# Reading a Greasy Strand: Designing a Binder for a Dehydratase Activator

The surface in play is a patch of β-strands, with Leu5, Gly7, Ile18, Val20 and Phe64 giving it a greasy face. Charged and polar groups surround them: Asp25 on one side, Arg62 and His86 on another, and a loop running through Ser12 and Thr13. The protein is the bacterial activator of 2-hydroxyglutaryl-CoA dehydratase, or possibly one domain of it. The binder is a small helical protein that covers this patch with its first and third helices.

All structures here are computed models, and each verdict on binding is read from those models and their interface scores, not from an experiment.

Target sequence: MHQFLVGLDIGSTTVKAIVVDAATDKTIWQDYQRHETRQPEKVLEFLRRMEADAGIAAGNTRIFVTGSGGGTIAEMIGAKFVQEVHAVPRRREAPS

Starting binder: MSKPELAEYLLKILAKLYYDYETYGSVDEEKVKRFIEIVKEELKKVEESGDKDEDYKEFLESVLSLLTALLEKVEKQ

Predicted complex (target, then binder):
């Protein structure tokens, strides 16, 4: 059972993130910023602030990653957190 | 509810539903269906407004796709 759940969306323009306290179901940290094409650096910045401000860590947190840039970022996060990342790949193919 | 508030809420709901599925092997199907409808309605509003935040539309489409995929997983199990 994880203490925290992180939701991370890497969109075409912004990175959006939330931290949820799993016991209370409350959002205890949130932010979003334009990434200015530096998605990995912005995500790492968010993760460090989540660690400092909310207390997330590899052993107590499950990270959900989505968005068009999510796959690559999920691999980066897994390498740094020694894997507790669940990346949800781009399920919405452009079926057009 | 404002666009930023709804986006954060949807991200939270999506993350929690996937966590429940992966942790317990199940999810509240009626809740998944309800949020699919909520996202569809919001996408309709976005399209009708003509005024566009492509990042927001992209996010909504992603949420809809992931909720739909989750429902399919549960129905096949």
């Amino acid at each position: 059972m994880h203490q925290f759940l992180v939701g991370l969306d890497i969109g075409s323009t912004t990175v959006k993130a939330i931290v949820v306290d799993a016991a209370t179901d409350k959002t205890i940290w949130q932010d979003y910023q334009r990434h200015e094409t530096r998605q990995p650096e912005k995500v790492l910045e968010f993760l460090r602030r989540m660690e400092a401000d909310a207390g997330i860590a590899a052993g107590n947190t499950r990270i959900f990653v989505t968005g068009s840039g999510g796959g690559t970022i999920a691999e980066m996060i897994g390498a740094k957190f020694v894997q507790e990342v669940h990346a949800v790949p781009r399920r919405r193919e452009a079926p057009s | 509810m404002s666009k930023p508030e709804l986006a954060e809420y949807l991200l939270k709901i999506l993350a929690k539903l996937y966590y429940d599925y992966e942790t317990y092997g199940s999810v509240d199907e009626e809740k998944v269906k309800r949020f699919i409808e909520i996202v569809k309605e919001e996408l309709k509003k976005v399209e009708e407004s003509g005024d566009k935040d492509e990042d927001y539309k992209e996010f909504l489409e992603s949420v809809l796709s992931l909720l739909t995929a989750l429902l399919e997983k549960v129905e096949k199990q």

Each mutant below is built on the running best, which at first is the starting binder.

## Helix 1 beside Asp25 and Phe64

The first mutant pairs p.Lys16Arg with p.Glu61Ile. The binder's Lys16 lies against the target's Leu5 and forms a salt bridge with Asp25, while Glu61, on helix 3, only grazes Arg92. Relative to the running best, the pair probably binds about the same, so the starting binder stays. Arg16 keeps the salt bridge and adds a hydrogen bond to the backbone of Ala22; Ile61 makes no lasting contact. The preserved positive charge likely explains the small effect.

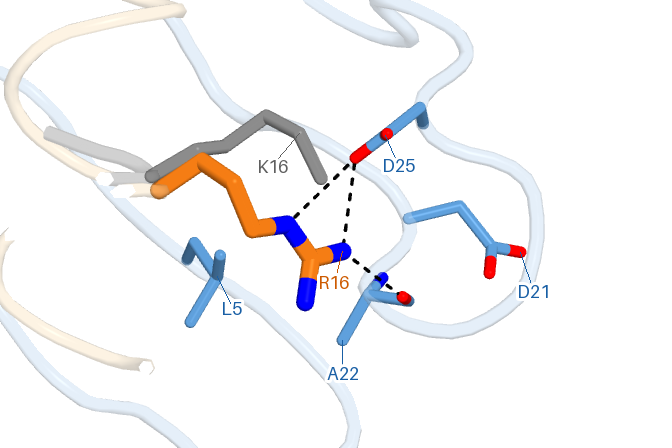
p.Lys16Arg beside the target's Leu5, Asp21, Ala22 and Asp25, with the old side chain in gray, the new one in orange and the target's residues in blue. Throughout, dashed lines are the polar contacts of just the one model drawn; the text goes by what most predictions agree on, which may be fewer bonds.

Next comes a single swap, p.Tyr18Phe. Tyr18 of the binder rests on the target's Phe64 and Val88. Applied to this binder, the swap is predicted to be detrimental to binding the target, and it is not kept. Phe18 still meets Phe64 but loses Val88, and that lost contact may be what costs it.

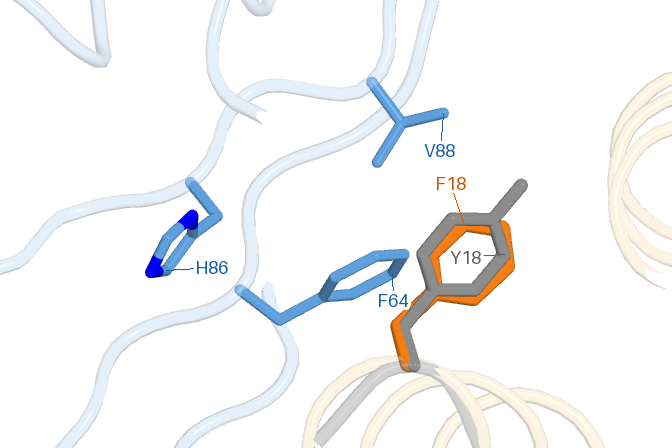
p.Tyr18Phe near the target's Phe64, His86 and Val88.

## The strand under Leu11 and Lys12

Another mutant combines p.Leu11Phe with p.Ala69His. Leu11 sits over the target's Gly7, Asp9, Ile18 and Phe64; Ala69, on helix 3, touches nothing steadily. Probably, this pair leaves the binder binding the target much less tightly, and the running best is unchanged. The model finds no arrangement it can trust, so there are no contacts to explain the drop, and the two swaps can't be told apart.

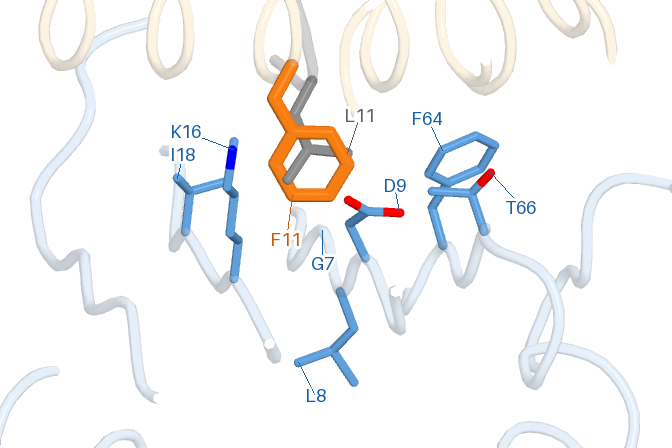
p.Leu11Phe over the target's Gly7, Leu8, Asp9, Lys16, Ile18, Phe64 and Thr66.

One residue along, p.Lys12Leu is tried together with p.Tyr18Phe. Lys12 packs against the target's Ile18 and Val20 and hydrogen-bonds to the backbone of Asp25; Tyr18 has the contacts described above. The double mutant is predicted to engage the target far less strongly than the running best does, and it is dropped. Again the model settles on no dependable pose. Since p.Tyr18Phe alone cost less, the Lys12 swap probably adds to the damage, perhaps because leucine's side chain cannot hydrogen-bond.

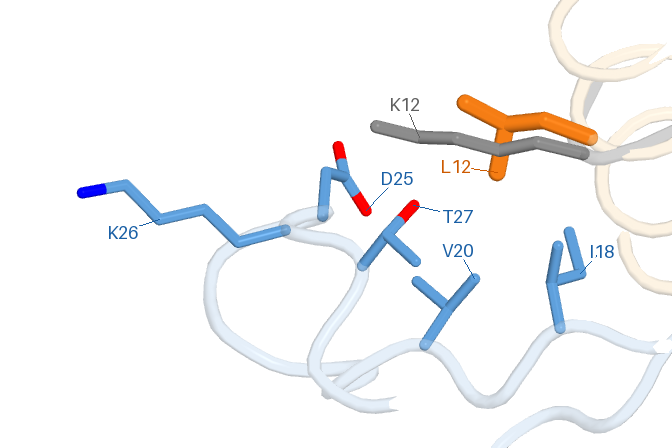
p.Lys12Leu near the target's Ile18, Val20, Asp25, Lys26 and Thr27.

Position 16 returns with p.Lys16Met, alongside p.Ala69Ser. Lys16 still has its salt bridge to Asp25, and Ala69 is still free of the target. Relative to the running best, this mutant probably binds about the same, so nothing is carried forward. Met16 keeps touching Leu5 and Asp25 without the charge, Ser69 contacts nothing, and Lys12 loses its hold on Ile18. The salt bridge seems helpful at most, not essential.

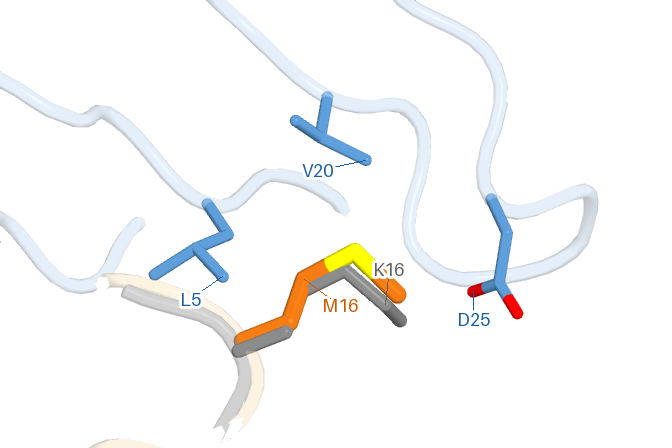
p.Lys16Met facing the target's Leu5, Val20 and Asp25.

## Helix 3 over the Ser12–Thr14 loop

Attention moves to helix 3 with p.Asp55Met and p.Leu66Ala. Asp55 hydrogen-bonds to the backbone of Ser12 and Thr13 and to Thr14, and pairs with the target's Lys16; Leu66 leans on Val88 and Arg91. Applied to this binder, the two swaps are predicted to be roughly neutral for binding the target, and the running best stands. Met55 trades the polar contacts for packing on Thr14 and Arg34, and Ala66 now touches His86. Elsewhere, Ser62 gains a hydrogen bond to the backbone of Gly67. Such gains may offset the losses, though the contacts don't settle it.

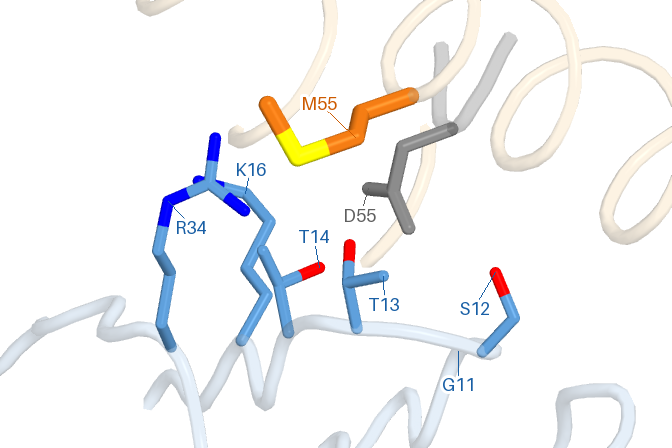
p.Asp55Met by the target's Gly11, Ser12, Thr13, Thr14, Lys16 and Arg34.

## The middle of helix 1

Here p.Leu11His is tested alone, replacing the leucine that covers Gly7, Asp9, Ile18 and Phe64. Probably, it leaves the binder binding the target much less tightly, and it is set aside. His11 reaches Gly7, Leu8, Ile18 and the target's Lys16, but no longer Asp9 or Phe64. Asp55 also loses its salt bridge with that lysine. A polar ring is likely a poor stand-in for a greasy side chain here.

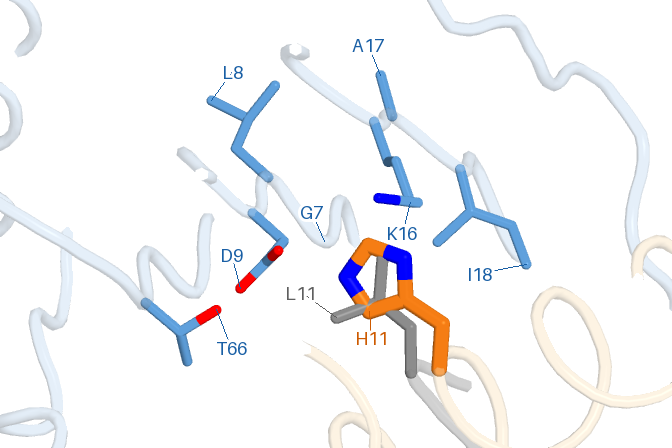
p.Leu11His among the target's Gly7, Leu8, Asp9, Lys16, Ala17, Ile18 and Thr66.

One helical turn on, p.Ala15Ile is also a lone swap. Ala15 makes modest contact with the target's Leu5 and Phe64. The mutant is predicted to engage the target more strongly than the running best does, so it becomes the new running best. Ile15 touches Leu5, Gly7, Ile18 and Phe64, and Lys12 gains a hydrogen bond to Thr27. Some neighboring packing is lost, including Leu14 on Phe64. The larger hydrophobic side chain probably covers more of the greasy strand.

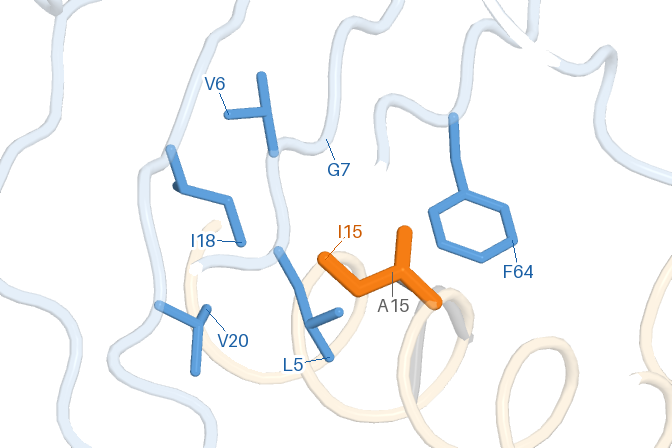
p.Ala15Ile over the target's Leu5, Val6, Gly7, Ile18, Val20 and Phe64.

## The Arg62 end

On the Ile15 background, p.Glu22Ile is joined by p.Lys73Arg. Glu22 forms a salt bridge with the target's Arg62, while Lys73 has no steady contact. Relative to the running best, this mutant probably binds much worse, and it is not kept. The model offers no pose firm enough to read contacts from. Losing the negative charge facing Arg62 is a plausible cause, but the pair was not split.

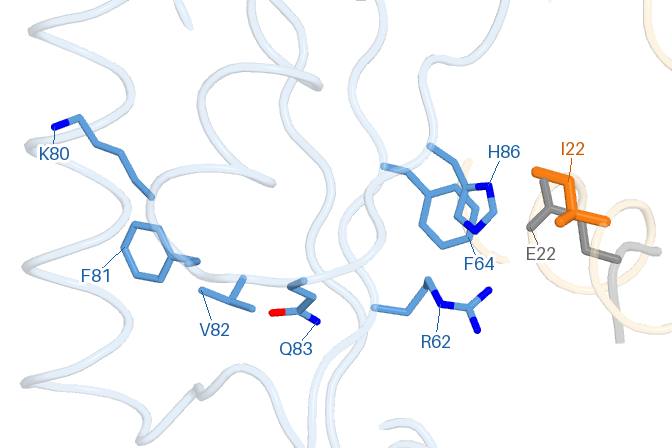
p.Glu22Ile near the target's Arg62, Phe64, Lys80, Phe81, Val82, Gln83 and His86.

The same glutamate changes again in p.Glu22Lys, combined with p.Tyr18Phe. In the running best, Tyr18 packs on Phe64 and Glu22 pairs with Arg62. Applied to this binder, the combination is predicted to be strongly detrimental to binding the target, and the running best holds. Lys22 turns up against Glu84, Phe18 touches Phe64 and His86, and Tyr19 loses all its contacts with His2. Putting a positive charge near Arg62 probably hurts, though p.Tyr18Phe may share the blame.

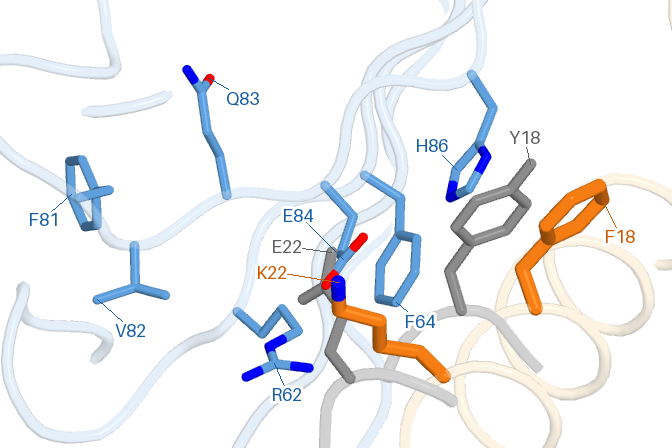
p.Glu22Lys and p.Tyr18Phe near the target's Arg62, Phe64, Phe81, Val82, Gln83, Glu84 and His86.

Phenylalanine comes back at position 11, now with p.Tyr19Asn. Leu11 currently packs on Gly7 and Ile18; Tyr19 packs on His2, Leu5, Arg62 and Phe64 and hydrogen-bonds to His2. Probably, this pair leaves the binder binding the target more tightly, and both swaps join the running best. Phe11 spreads over Gly7, Leu8, Asp9, Ile18 and the target's Lys16. Asn19 keeps Leu5 and Phe64 and hydrogen-bonds to Arg62, as Thr23 now does too, while Glu22 gives up its salt bridge there but gains Phe64. The broader aromatic contact may help, but neither swap was isolated, and why Phe11 is tolerated here and not earlier remains open.

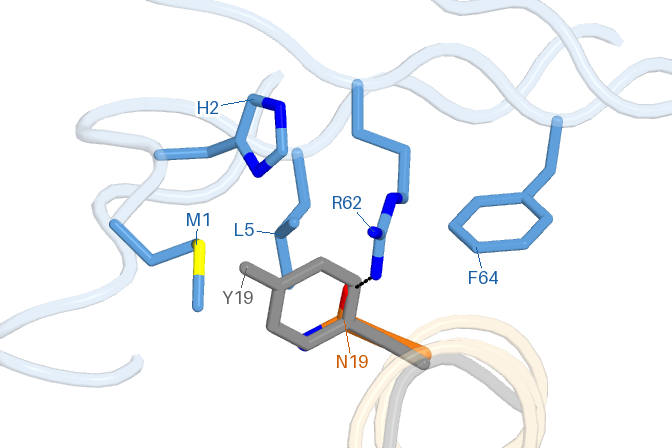
p.Tyr19Asn near the target's Met1, His2, Leu5, Arg62 and Phe64.

## Both helices across the strand

A four-part mutant carries p.Phe11Gln, p.Phe59Ala, p.Leu66Met and p.Lys73Asp. Phe11 has the broad contacts just described, Phe59 packs on the target's Lys16, Leu66 covers Thr66, Val88 and Pro89, and Lys73 touches nothing. The mutant is predicted to engage the target far less strongly than the running best does, and it goes no further. Gln11 keeps Ile18 and hydrogen-bonds to the backbone of Gly7, Ala59 loses contact, and Met66 keeps Thr66 and Val88. Removing two aromatic side chains likely strips away hydrophobic contact, but the shares are unknown.

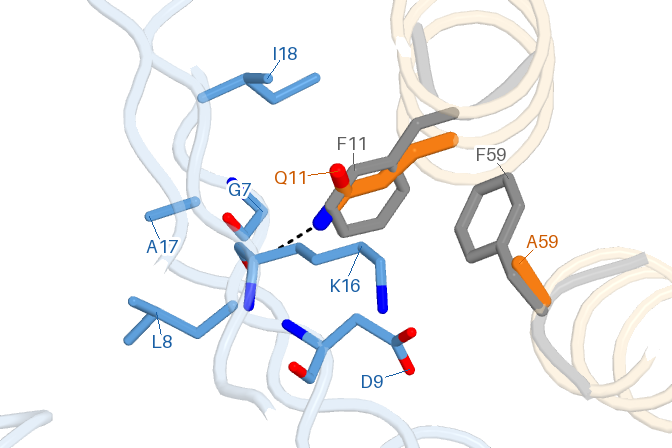
p.Phe11Gln and p.Phe59Ala around the target's Gly7, Leu8, Asp9, Lys16, Ala17 and Ile18.

Two polar positions change in p.Thr23Gln with p.Glu58Leu. Thr23 hydrogen-bonds to Arg62, and Glu58 does so to Ser12, at both its side chain and its backbone. Relative to the running best, the pair probably binds much worse, so it is discarded. Gln23 finds no steady partner and Leu58 scarcely meets Ser12. Leucine's side chain cannot replace glutamate's hydrogen bonds, a likely part of the loss.

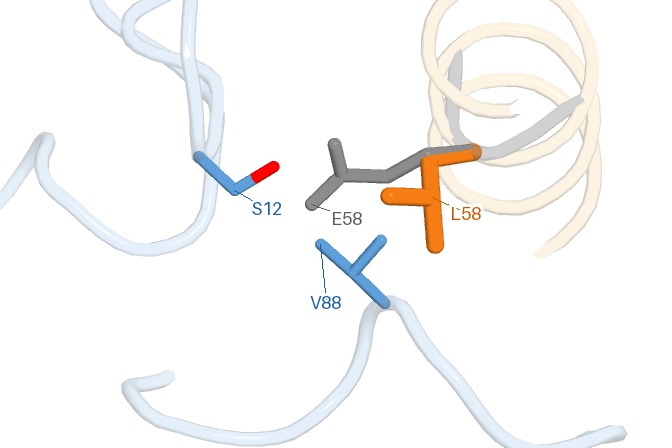
p.Glu58Leu near the target's Ser12 and Val88, with the old binder laid onto the new pose.

Another set of four follows: p.Ile15Val, p.Tyr18Trp, p.Leu66Ala and p.Lys76Ala. Ile15 packs on Gly7 and Phe64, Tyr18 on Phe64 and Val88, and Leu66 on Thr66, Val88 and Pro89; Lys76 is clear of the target. Applied to this binder, the set is predicted to be beneficial for binding the target, and all four are carried forward. Val15 keeps Phe64, Trp18 keeps both its partners, and Ala66 keeps Val88. Ser62 gains a hydrogen bond to Asp9. Trp18's large aromatic surface may contribute, but the credit can't be divided.

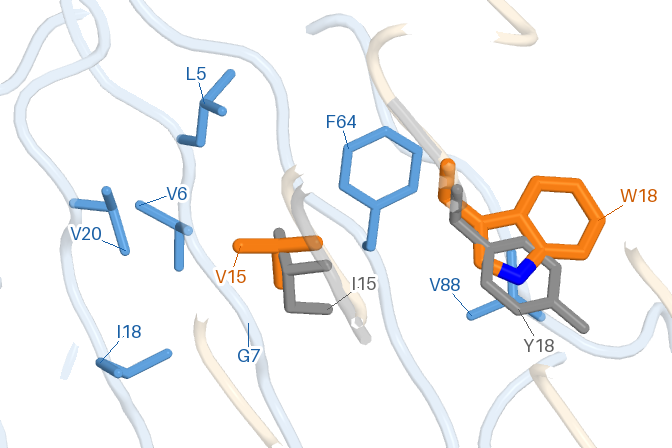
p.Ile15Val and p.Tyr18Trp over the target's Leu5, Val6, Gly7, Ile18, Val20, Phe64 and Val88.

## Helix 1 from Glu8 to Glu22

The next mutant holds p.Glu8Leu, p.Val15Pro, p.Asp55Trp and p.Ala66Asn. Glu8 hydrogen-bonds to Thr27 and packs there and on Gln30; Val15 packs on Phe64, Asp55 hydrogen-bonds to Thr14, and Ala66 meets Val88. Probably, these swaps leave the binder binding the target much less tightly, and the running best stays. Leu8 just brushes Gln30, Pro15 touches Leu5 instead of Phe64, Trp55 finds nothing, and Asn66 keeps Val88. Proline tends to disrupt a helix, so it is a strong suspect, though not a proven one.

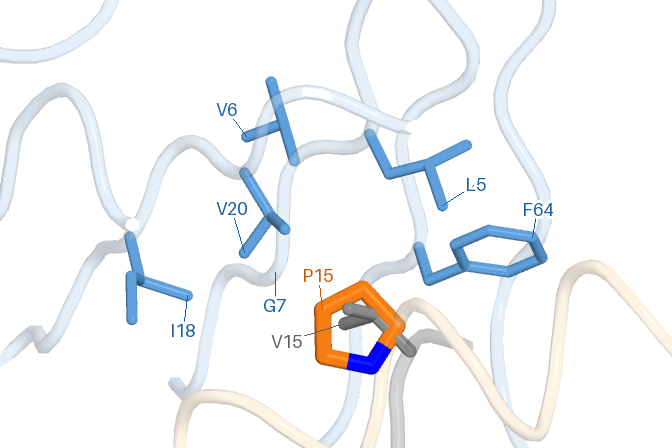
p.Val15Pro near the target's Leu5, Val6, Gly7, Ile18, Val20 and Phe64.

Then come p.Phe11Leu, p.Glu22Val, p.Glu58Arg and p.Phe59Tyr together. Phe11 spans Gly7 to Asp9 and the target's Lys16 to Ile18; Glu22 packs on Arg62, Phe64 and His86; Glu58 hydrogen-bonds to Ser12; Phe59 packs on Asp9 and the target's Lys16. The mutant is predicted to engage the target far less strongly than the running best does, and it is rejected. The modelled binder sits elsewhere: Leu11 and Tyr59 both meet Gln39 and Pro40, and Arg58 crowds Arg38, a like charge. With the whole pose changed, the contacts can't say which swap matters most.

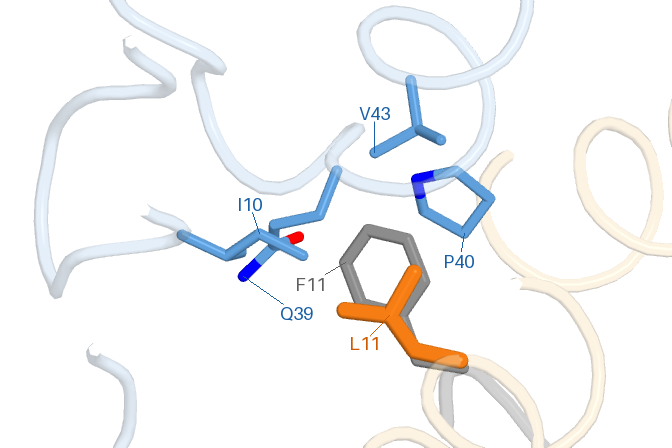
p.Phe11Leu near the target's Ile10, Gln39, Pro40 and Val43, with the old binder laid onto the new pose.

Finally, p.Lys16Asn is paired with p.Asn19Pro. The binder's Lys16 holds its salt bridge with Asp25, and Asn19 packs on Leu5 and Phe64 and hydrogen-bonds to Arg62. Relative to the running best, this mutant probably binds much worse, and it is not adopted. Asn16 still hydrogen-bonds to Asp25, but Pro19 keeps only packing on Arg62, and Thr23 loses its hydrogen bond there. A proline within the helix is again the likelier culprit, unproven because the swaps came together.

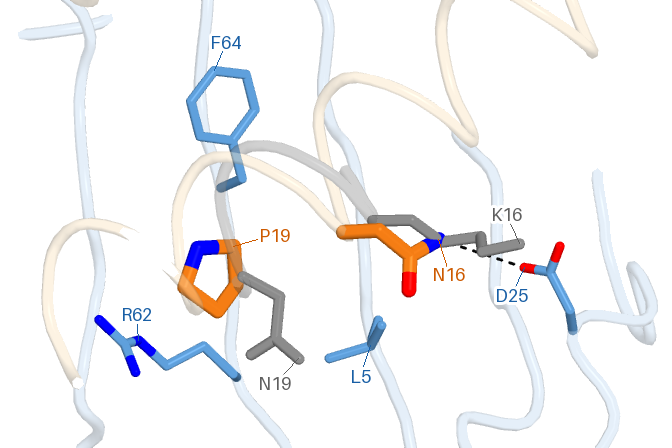
p.Lys16Asn and p.Asn19Pro near the target's Leu5, Asp25, Arg62 and Phe64.

## The overall best

The best design overall is the one carrying Phe11, Val15, Trp18, Asn19, Ala66 and Ala76. It is predicted to bind far better than the starting binder, with a confidently modelled interface.

Final binder: MSKPELAEYLFKILVKLWNDYETYGSVDEEKVKRFIEIVKEELKKVEESGDKDEDYKEFLESVLSALTALLEKVEAQ

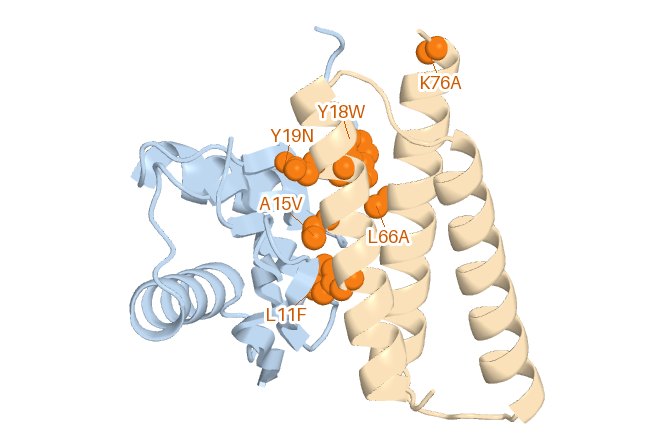
The whole final complex, with the target in pale blue, the binder in pale orange and the side chains that differ from the start as orange spheres.

## What this target wants from a binder

The predictions favor a hydrophobic stripe along helix 1. Position 11 wants a greasy side chain; histidine alone fails badly, and phenylalanine appears in the best design, though it failed in an earlier setting. Position 15 favors a branched aliphatic residue: isoleucine beats alanine on its own, and valine works within a successful group. Position 18 suits an aromatic that reaches both Phe64 and Val88, as tyrosine and tryptophan do and phenylalanine does not.

Around that stripe, polar partners matter. Lys12 is best kept for Asp25's backbone, and Glu22 for the Arg62 side, where isoleucine, lysine and valine all came with large predicted losses. Asn19 and Thr23 can both hydrogen-bond to Arg62. On helix 3, Glu58 suits Ser12 and Phe59 adds packing, though their replacements were only tested in company. Position 16 is more forgiving: arginine and methionine cost little.

What to avoid, as far as these models show, is a polar side chain at position 11, a positive charge facing Arg62, and proline within helix 1. The proline and charge warnings rest on combined swaps, so they are sensible cautions, not settled rules.